# Designing a nanobody against dissimilatory sulfite reductase D

The target, dissimilatory sulfite reductase D: MKRIDRHEVIRAIQRHLQLRKEERRLPLIVLKEQLSSVVGYDFDTLRPILLDLYQEGLLISGRTLNSTYFTLPEYV

The starting nanobody, numbered sequentially rather than by antibody convention: QVQLVESGGSLVQPGGSLRLSCAASGRTSSIDDTGWFRQAPGKEREFVAAIYDQFDATNYADSAKGRFTLSRDNTKNTVYLQMNSLKPDDTAVYYCAASTRTVGFLGARGYDYWGQGTQVTVSS

All structures and binding outcomes here are computer predictions, not measurements.

## D56R

The binder's Asp56, in CDR2, forms a salt bridge with target Lys32. Which way does predicted binding move with D56R?

Sharply downward. The mutant has no reliable docked position, probably because an attraction to the lysine becomes a repulsion between positive charges. The starting nanobody remains the working design.

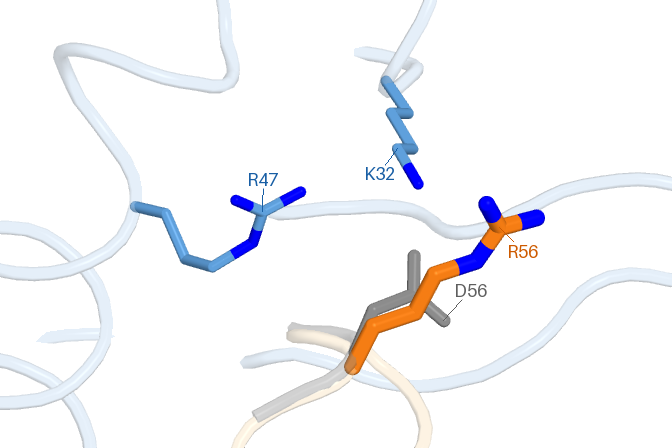
D56R near target Lys32 and Arg47, with the old side chain gray, the new one orange and target residues blue. Dashes in these pictures mark polar contacts in a single prediction; a bond that most other predictions lack is treated as absent in the text.

## I31Y/Q54P

The backbone of binder Ile31, in CDR1, hydrogen-bonds to target Arg63. Binder Gln54, in CDR2, hydrogen-bonds to the target's Tyr54 and Ser61 backbone, and rests against Ser61 and Thr68. Does predicted binding drop with I31Y/Q54P?

Yes, steeply, and no convincing complex emerges. Proline lacks glutamine's hydrogen-bonding side chain and constrains the loop, though either edit could be responsible.

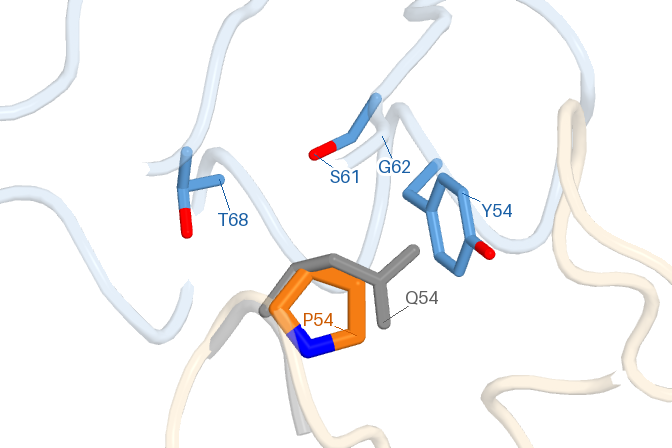
Q54P beside target Tyr54, Ser61, Gly62 and Thr68.

## D32A

Binder Asp32, in CDR1, makes a salt bridge with target Arg63. Is D32A likely to make the binder stickier?

Yes, it is predicted to be stickier, and it becomes the working design. Ala32 only grazes target Tyr54, and binder Ile31 loses its bond to Arg63, so the contacts do not explain the gain. Perhaps the aspartate cost more to strip of water than its bridge repaid.

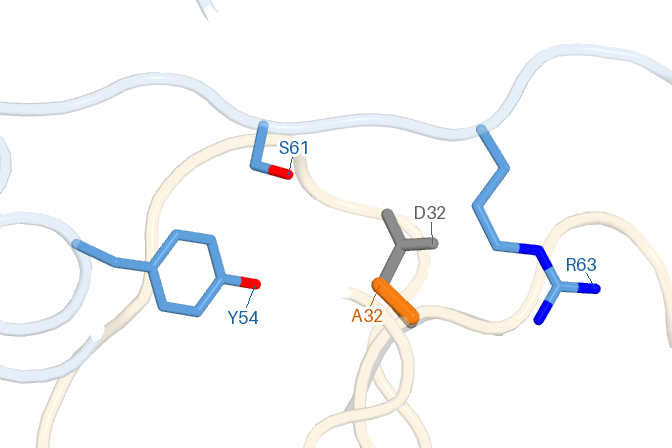
D32A near target Tyr54, Ser61 and Arg63.

## Q54L

Binder Gln54 still bonds to the backbone of target Ser61 and lies against Ser61 and Thr68. What happens to predicted affinity with Q54L?

It falls heavily, and the binder finds no dependable placement. Leucine is similar in size but has no amide, which suggests that filling this spot is not enough without the hydrogen bond.

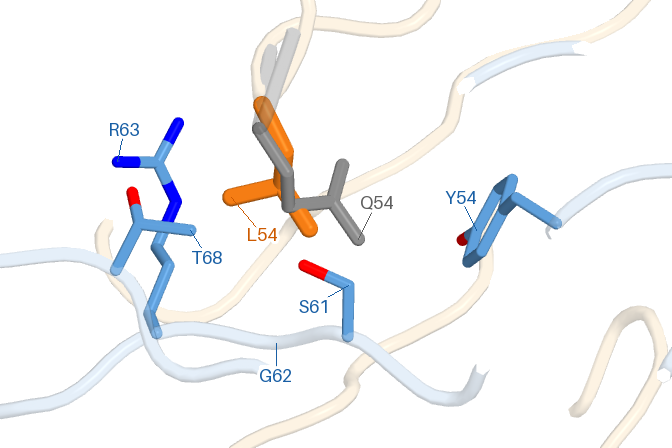
Q54L beside target Tyr54, Ser61, Arg63 and Thr68.

## F55L

Binder Phe55, in CDR2, nestles among target Leu50, Leu51, Tyr54, Leu59, Ser61 and Phe70, while its backbone bonds to Arg47. Does F55L raise, lower or preserve predicted binding?

It lowers it greatly. Leu55 keeps the backbone bond and much of the packing but no longer reaches Leu59 or Ser61. This hydrophobic pocket between helix and strands seems to need the broad aromatic ring.

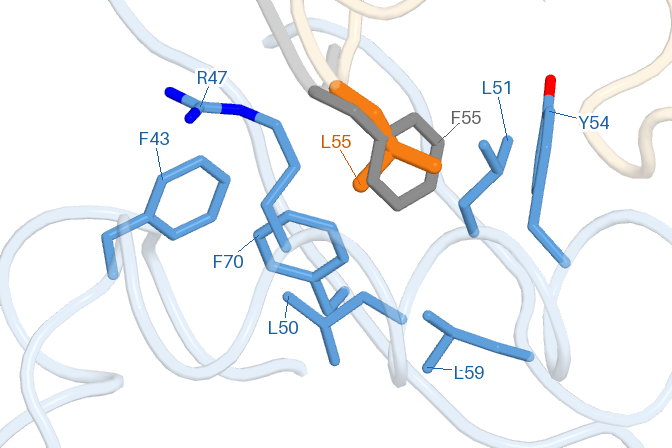
F55L among target Leu50, Leu51, Tyr54, Leu59 and Phe70.

## Y52F/F55L/T102K

Binder Tyr52, in CDR2, leans on target Leu51 and hydrogen-bonds to Gln55, and Phe55 fills the pocket. In CDR3, Thr102 lies against target Ser61, joined to it backbone to backbone. What consequence does Y52F/F55L/T102K have for predicted binding?

It becomes weaker. Phe52 touches target Leu51, Tyr54 and Gln55 but loses the hydrogen bond, and Leu55 again falls short of Leu59 and Ser61. Lys102 keeps the backbone bond, meets Ile60 and bonds to Tyr69, apparently too little to compensate.

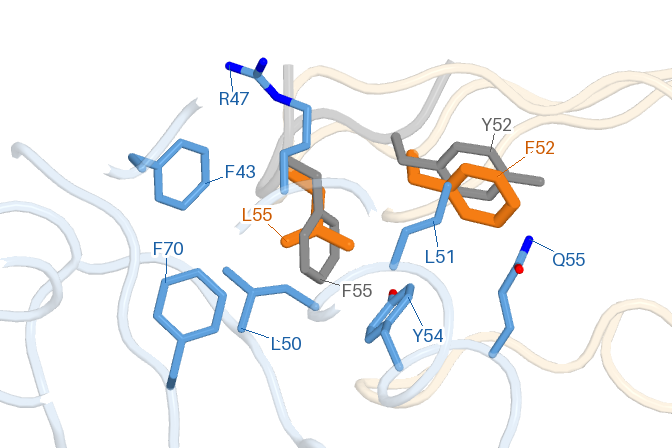
F55L and Y52F with target Leu50, Leu51, Tyr54, Gln55 and Phe70.

## V103T

Binder Val103, in CDR3, sits against target Gly57 and Ile60. In which direction does V103T move predicted binding?

Downward. Thr103 only brushes target Tyr54 and Ile60, although binder Thr102 gains contact with Ile60. Threonine has valine's shape with a hydroxyl replacing one methyl, which probably suits this nonpolar patch less well.

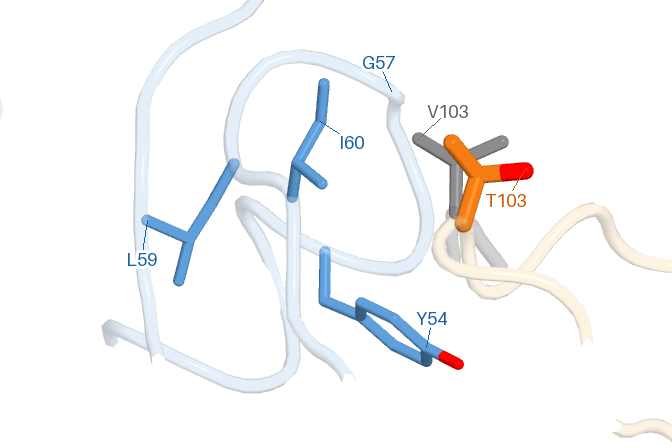
V103T near target Tyr54, Gly57, Leu59 and Ile60.

## Q54Y/D56Q/A57W

In the binder's CDR2, Gln54 engages target Ser61 and Thr68, Asp56 pairs with Lys32 and bonds through its backbone to Arg47, and Ala57 rests on Arg47. Does predicted binding drop with Q54Y/D56Q/A57W?

Yes, severely, leaving no trustworthy binding mode. Losing an amide and a charge while adding two bulky rings may all contribute, but the effects cannot be separated.

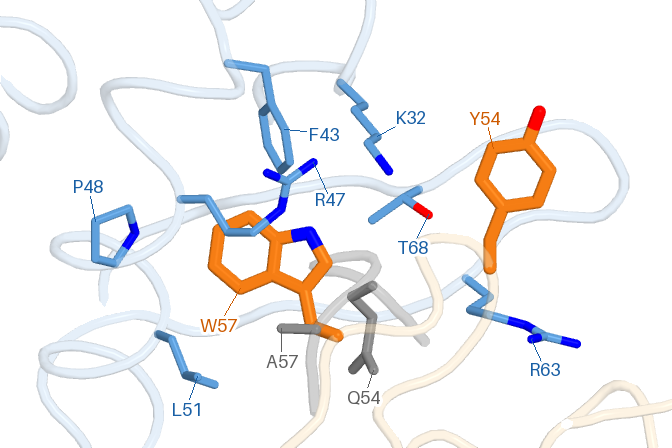
Q54Y and A57W laid onto the earlier design's pose, near target Lys32, Arg47, Arg63 and Thr68.

## L106T

Binder Leu106, in CDR3, lies against target Gln55. Is L106T likely to make the binder stickier?

No, the prediction is less sticky. Thr106 scarcely reaches Gln55. Even a polar residue like glutamine offers methylene groups to lean on, and the longer leucine probably covers them better.

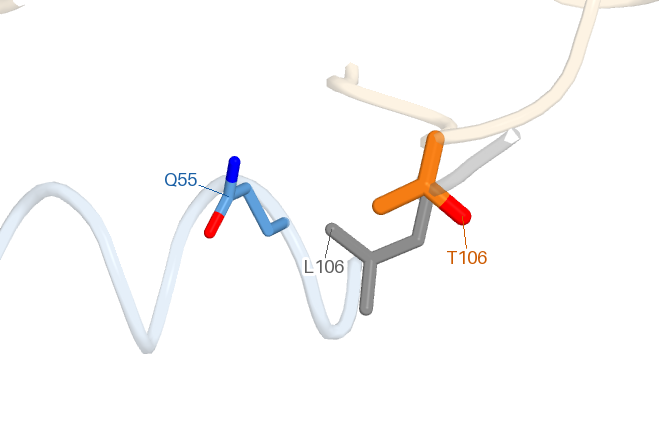
L106T beside target Gln55.

## Y52F/F55L

Binder Tyr52 contacts target Leu51 and bonds to Gln55, while Phe55 occupies the hydrophobic pocket. What happens to predicted affinity with Y52F/F55L?

It plunges, and the model cannot place the binder with confidence. F55L was already very costly alone, so the role of the tyrosine hydroxyl stays uncertain. The same pair fared less badly with T102K, suggesting that lysine's added contacts cushioned the loss.

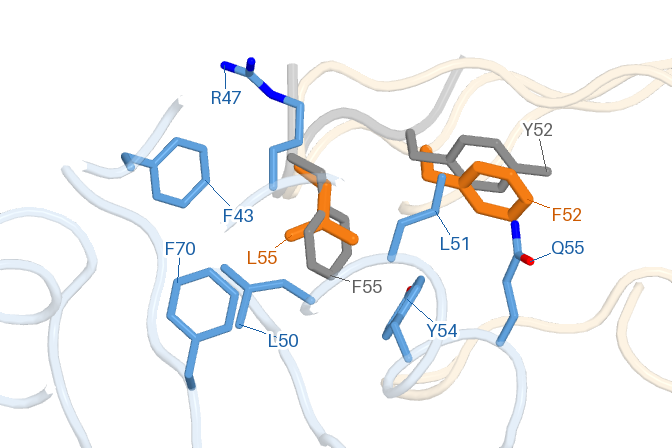
F55L and Y52F near target Arg47, Leu51, Tyr54, Gln55 and Phe70.

## D53E/G104P

Binder Asp53, in CDR2, has no consistent target contact, while Gly104, in CDR3, bonds backbone to backbone with target Tyr54. Does D53E/G104P raise, lower or preserve predicted binding?

It lowers it drastically, with no credible docking. Proline has no backbone NH to donate and restricts the loop's shape, making it a plausible culprit, though neither edit is tested alone.

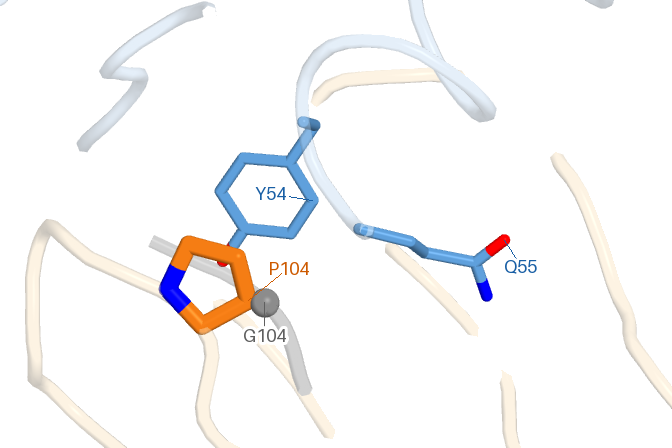
G104P beside target Tyr54 and Gln55.

## Y52T

Binder Tyr52 spans two residues of a target helix, touching Leu51 and bonding to Gln55. What does Y52T do to predicted binding?

It becomes much weaker, and the binder's position is left unresolved. Threonine retains a hydroxyl but is probably too short to bring it to Gln55 or to cover Leu51.

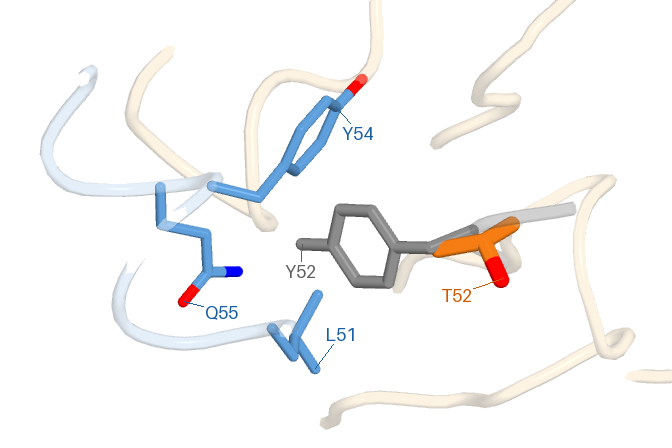
Y52T laid onto the earlier design's pose, near target Leu51, Tyr54 and Gln55.

## S29Y/T102G

Binder Ser29, in CDR1, now only skims target Arg63, and Thr102 rests on Ser61, sharing a backbone bond with it. Which way does predicted binding move with S29Y/T102G?

Upward, and this mutant becomes the working design. Tyr29 reaches target Leu65, while Gly102 keeps the Ser61 bond, which needs no side chain. Binder Tyr52 gains contact with target Tyr54, and binder Phe105 with Gly57. Meanwhile, binder Ala57 slips off Arg47, and Val103 off Gly57 and Ile60. Either new aromatic packing or a more flexible CDR3 could account for the gain.

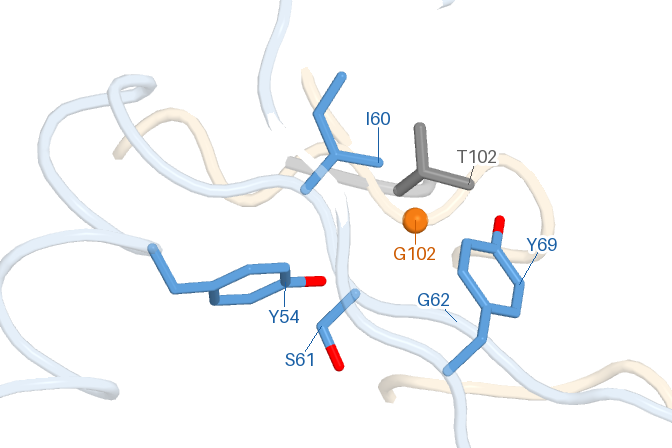
T102G near target Ile60, Ser61, Gly62 and Tyr69.

## A32N/D33N/F105R

In the binder's CDR1, Ala32 lightly touches target Ser61, Gly62 and Arg63, and Asp33 lies against and hydrogen-bonds to Tyr54. In CDR3, Phe105 rests on target Gly57. Does predicted binding drop with A32N/D33N/F105R?

No, it climbs, giving a new working design. Asn32 meets target Gly62 and bonds to the Arg63 backbone, Asn33 preserves both interactions with Tyr54, and Arg105 merely grazes Tyr54 and Gln55.

Elsewhere in the binder, Asp53 gains a salt bridge to Arg63, Gln54 touches Gly62 and Ala57 returns to Arg47, while Tyr52 leaves target Tyr54. Neutral amides in CDR1 may make it easier for Asp53 to pair with the arginine, but no single edit can be credited.

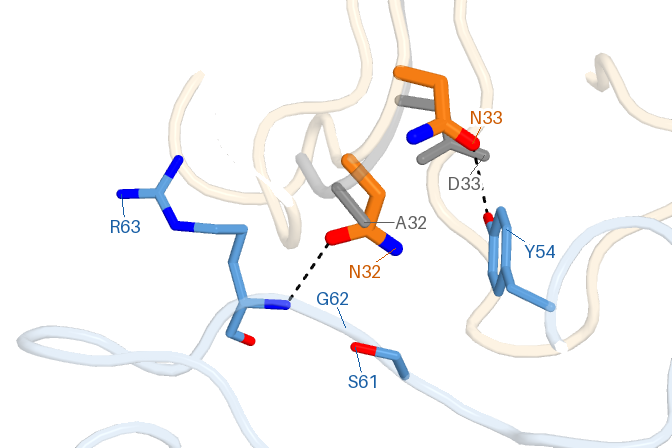
A32N and D33N with target Tyr54, Ser61, Gly62 and Arg63.

## N33I/F55M

Binder Asn33 touches and bonds to target Tyr54. Phe55 sits among target Leu50, Leu51, Tyr54 and Phe70, its backbone bonded to Arg47. Is N33I/F55M likely to make the binder stickier?

No, it is predicted to be far less sticky. Ile33 touches Tyr54 without bonding, and Met55 trades Phe70 for Phe43. Binder Tyr52 regains target Tyr54 and Asp56 gains a backbone bond to Arg47, but Gln54 and Leu106 lose backbone bonds to Lys32 and Gln55, respectively. Both the missing amide and the missing ring could matter.

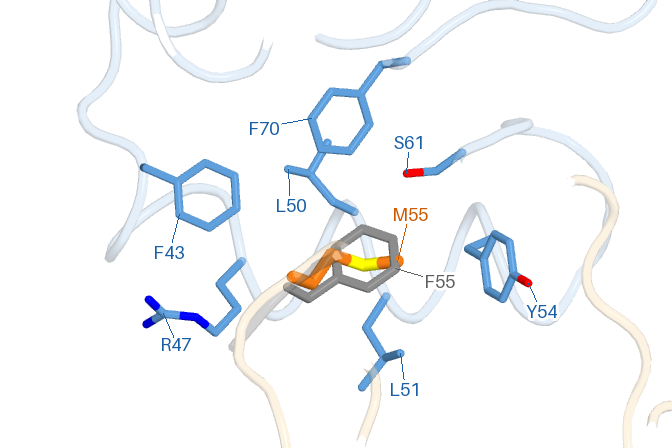
F55M among target Phe43, Leu50, Leu51, Tyr54 and Phe70.

## N33R

Binder Asn33 holds its amide against target Tyr54 in a hydrogen bond. What happens to predicted affinity with N33R?

It falls. Arg33 makes only glancing contact with Tyr54. Although binder Tyr52 picks up that residue, the Asp53 bridge to target Arg63 and the Leu106 backbone bond to Gln55 disappear. A short hydrogen-bond acceptor seems to fit here better than a long, positive side chain.

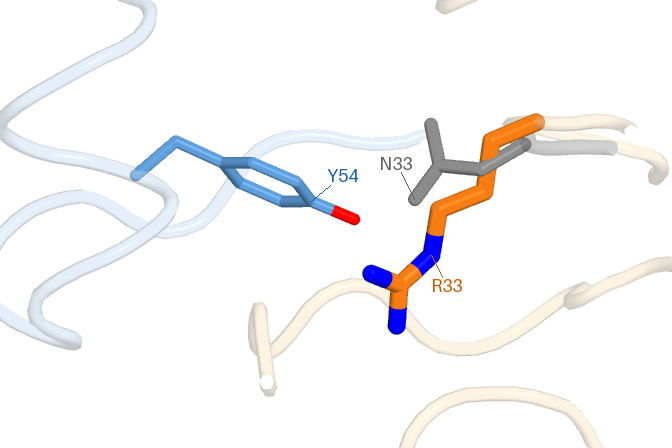
N33R beside target Tyr54.

## What this target wants from a binder

The best design comes from the A32N/D33N/F105R mutant and differs from the start by S29Y/D32N/D33N/T102G/F105R. Its interface is modelled with confidence, and its predicted binding is far stronger than the starting nanobody's.

Its sequence: QVQLVESGGSLVQPGGSLRLSCAASGRTYSINNTGWFRQAPGKEREFVAAIYDQFDATNYADSAKGRFTLSRDNTKNTVYLQMNSLKPDDTAVYYCAASTRGVGRLGARGYDYWGQGTQVTVSS

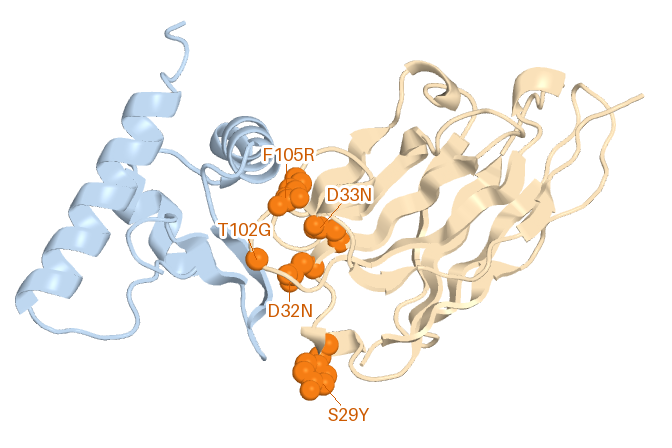
The final complex, with the target pale blue, the binder pale orange and side chains that differ from the start as orange spheres.

The predictions favor an interface anchored by the binder's CDR2: Phe55 in the pocket of target Leu50, Leu51, Tyr54 and Phe70, Tyr52 reaching Leu51 and Gln55, and the Gln54 amide bonding to Tyr54 and the Ser61 backbone. Beside them, the acidic Asp56 and Asp53 pair with target Lys32 and Arg63.

In CDR1, they favor a short hydrogen-bond acceptor at 33 for target Tyr54, and a small neutral residue over aspartate at 32. In CDR3, they favor nonpolar Val103 and Leu106 against target Ile60 and Gln55, with a backbone bond from 102 to Ser61 that even glycine supplies.

They argue against arginine at binder positions 33 or 56, shrinking the aromatics at 52 or 55, giving up the amide at 54, and threonine at 103 or 106. Proline at 54 or 104 also looks risky, though it appears only alongside other edits.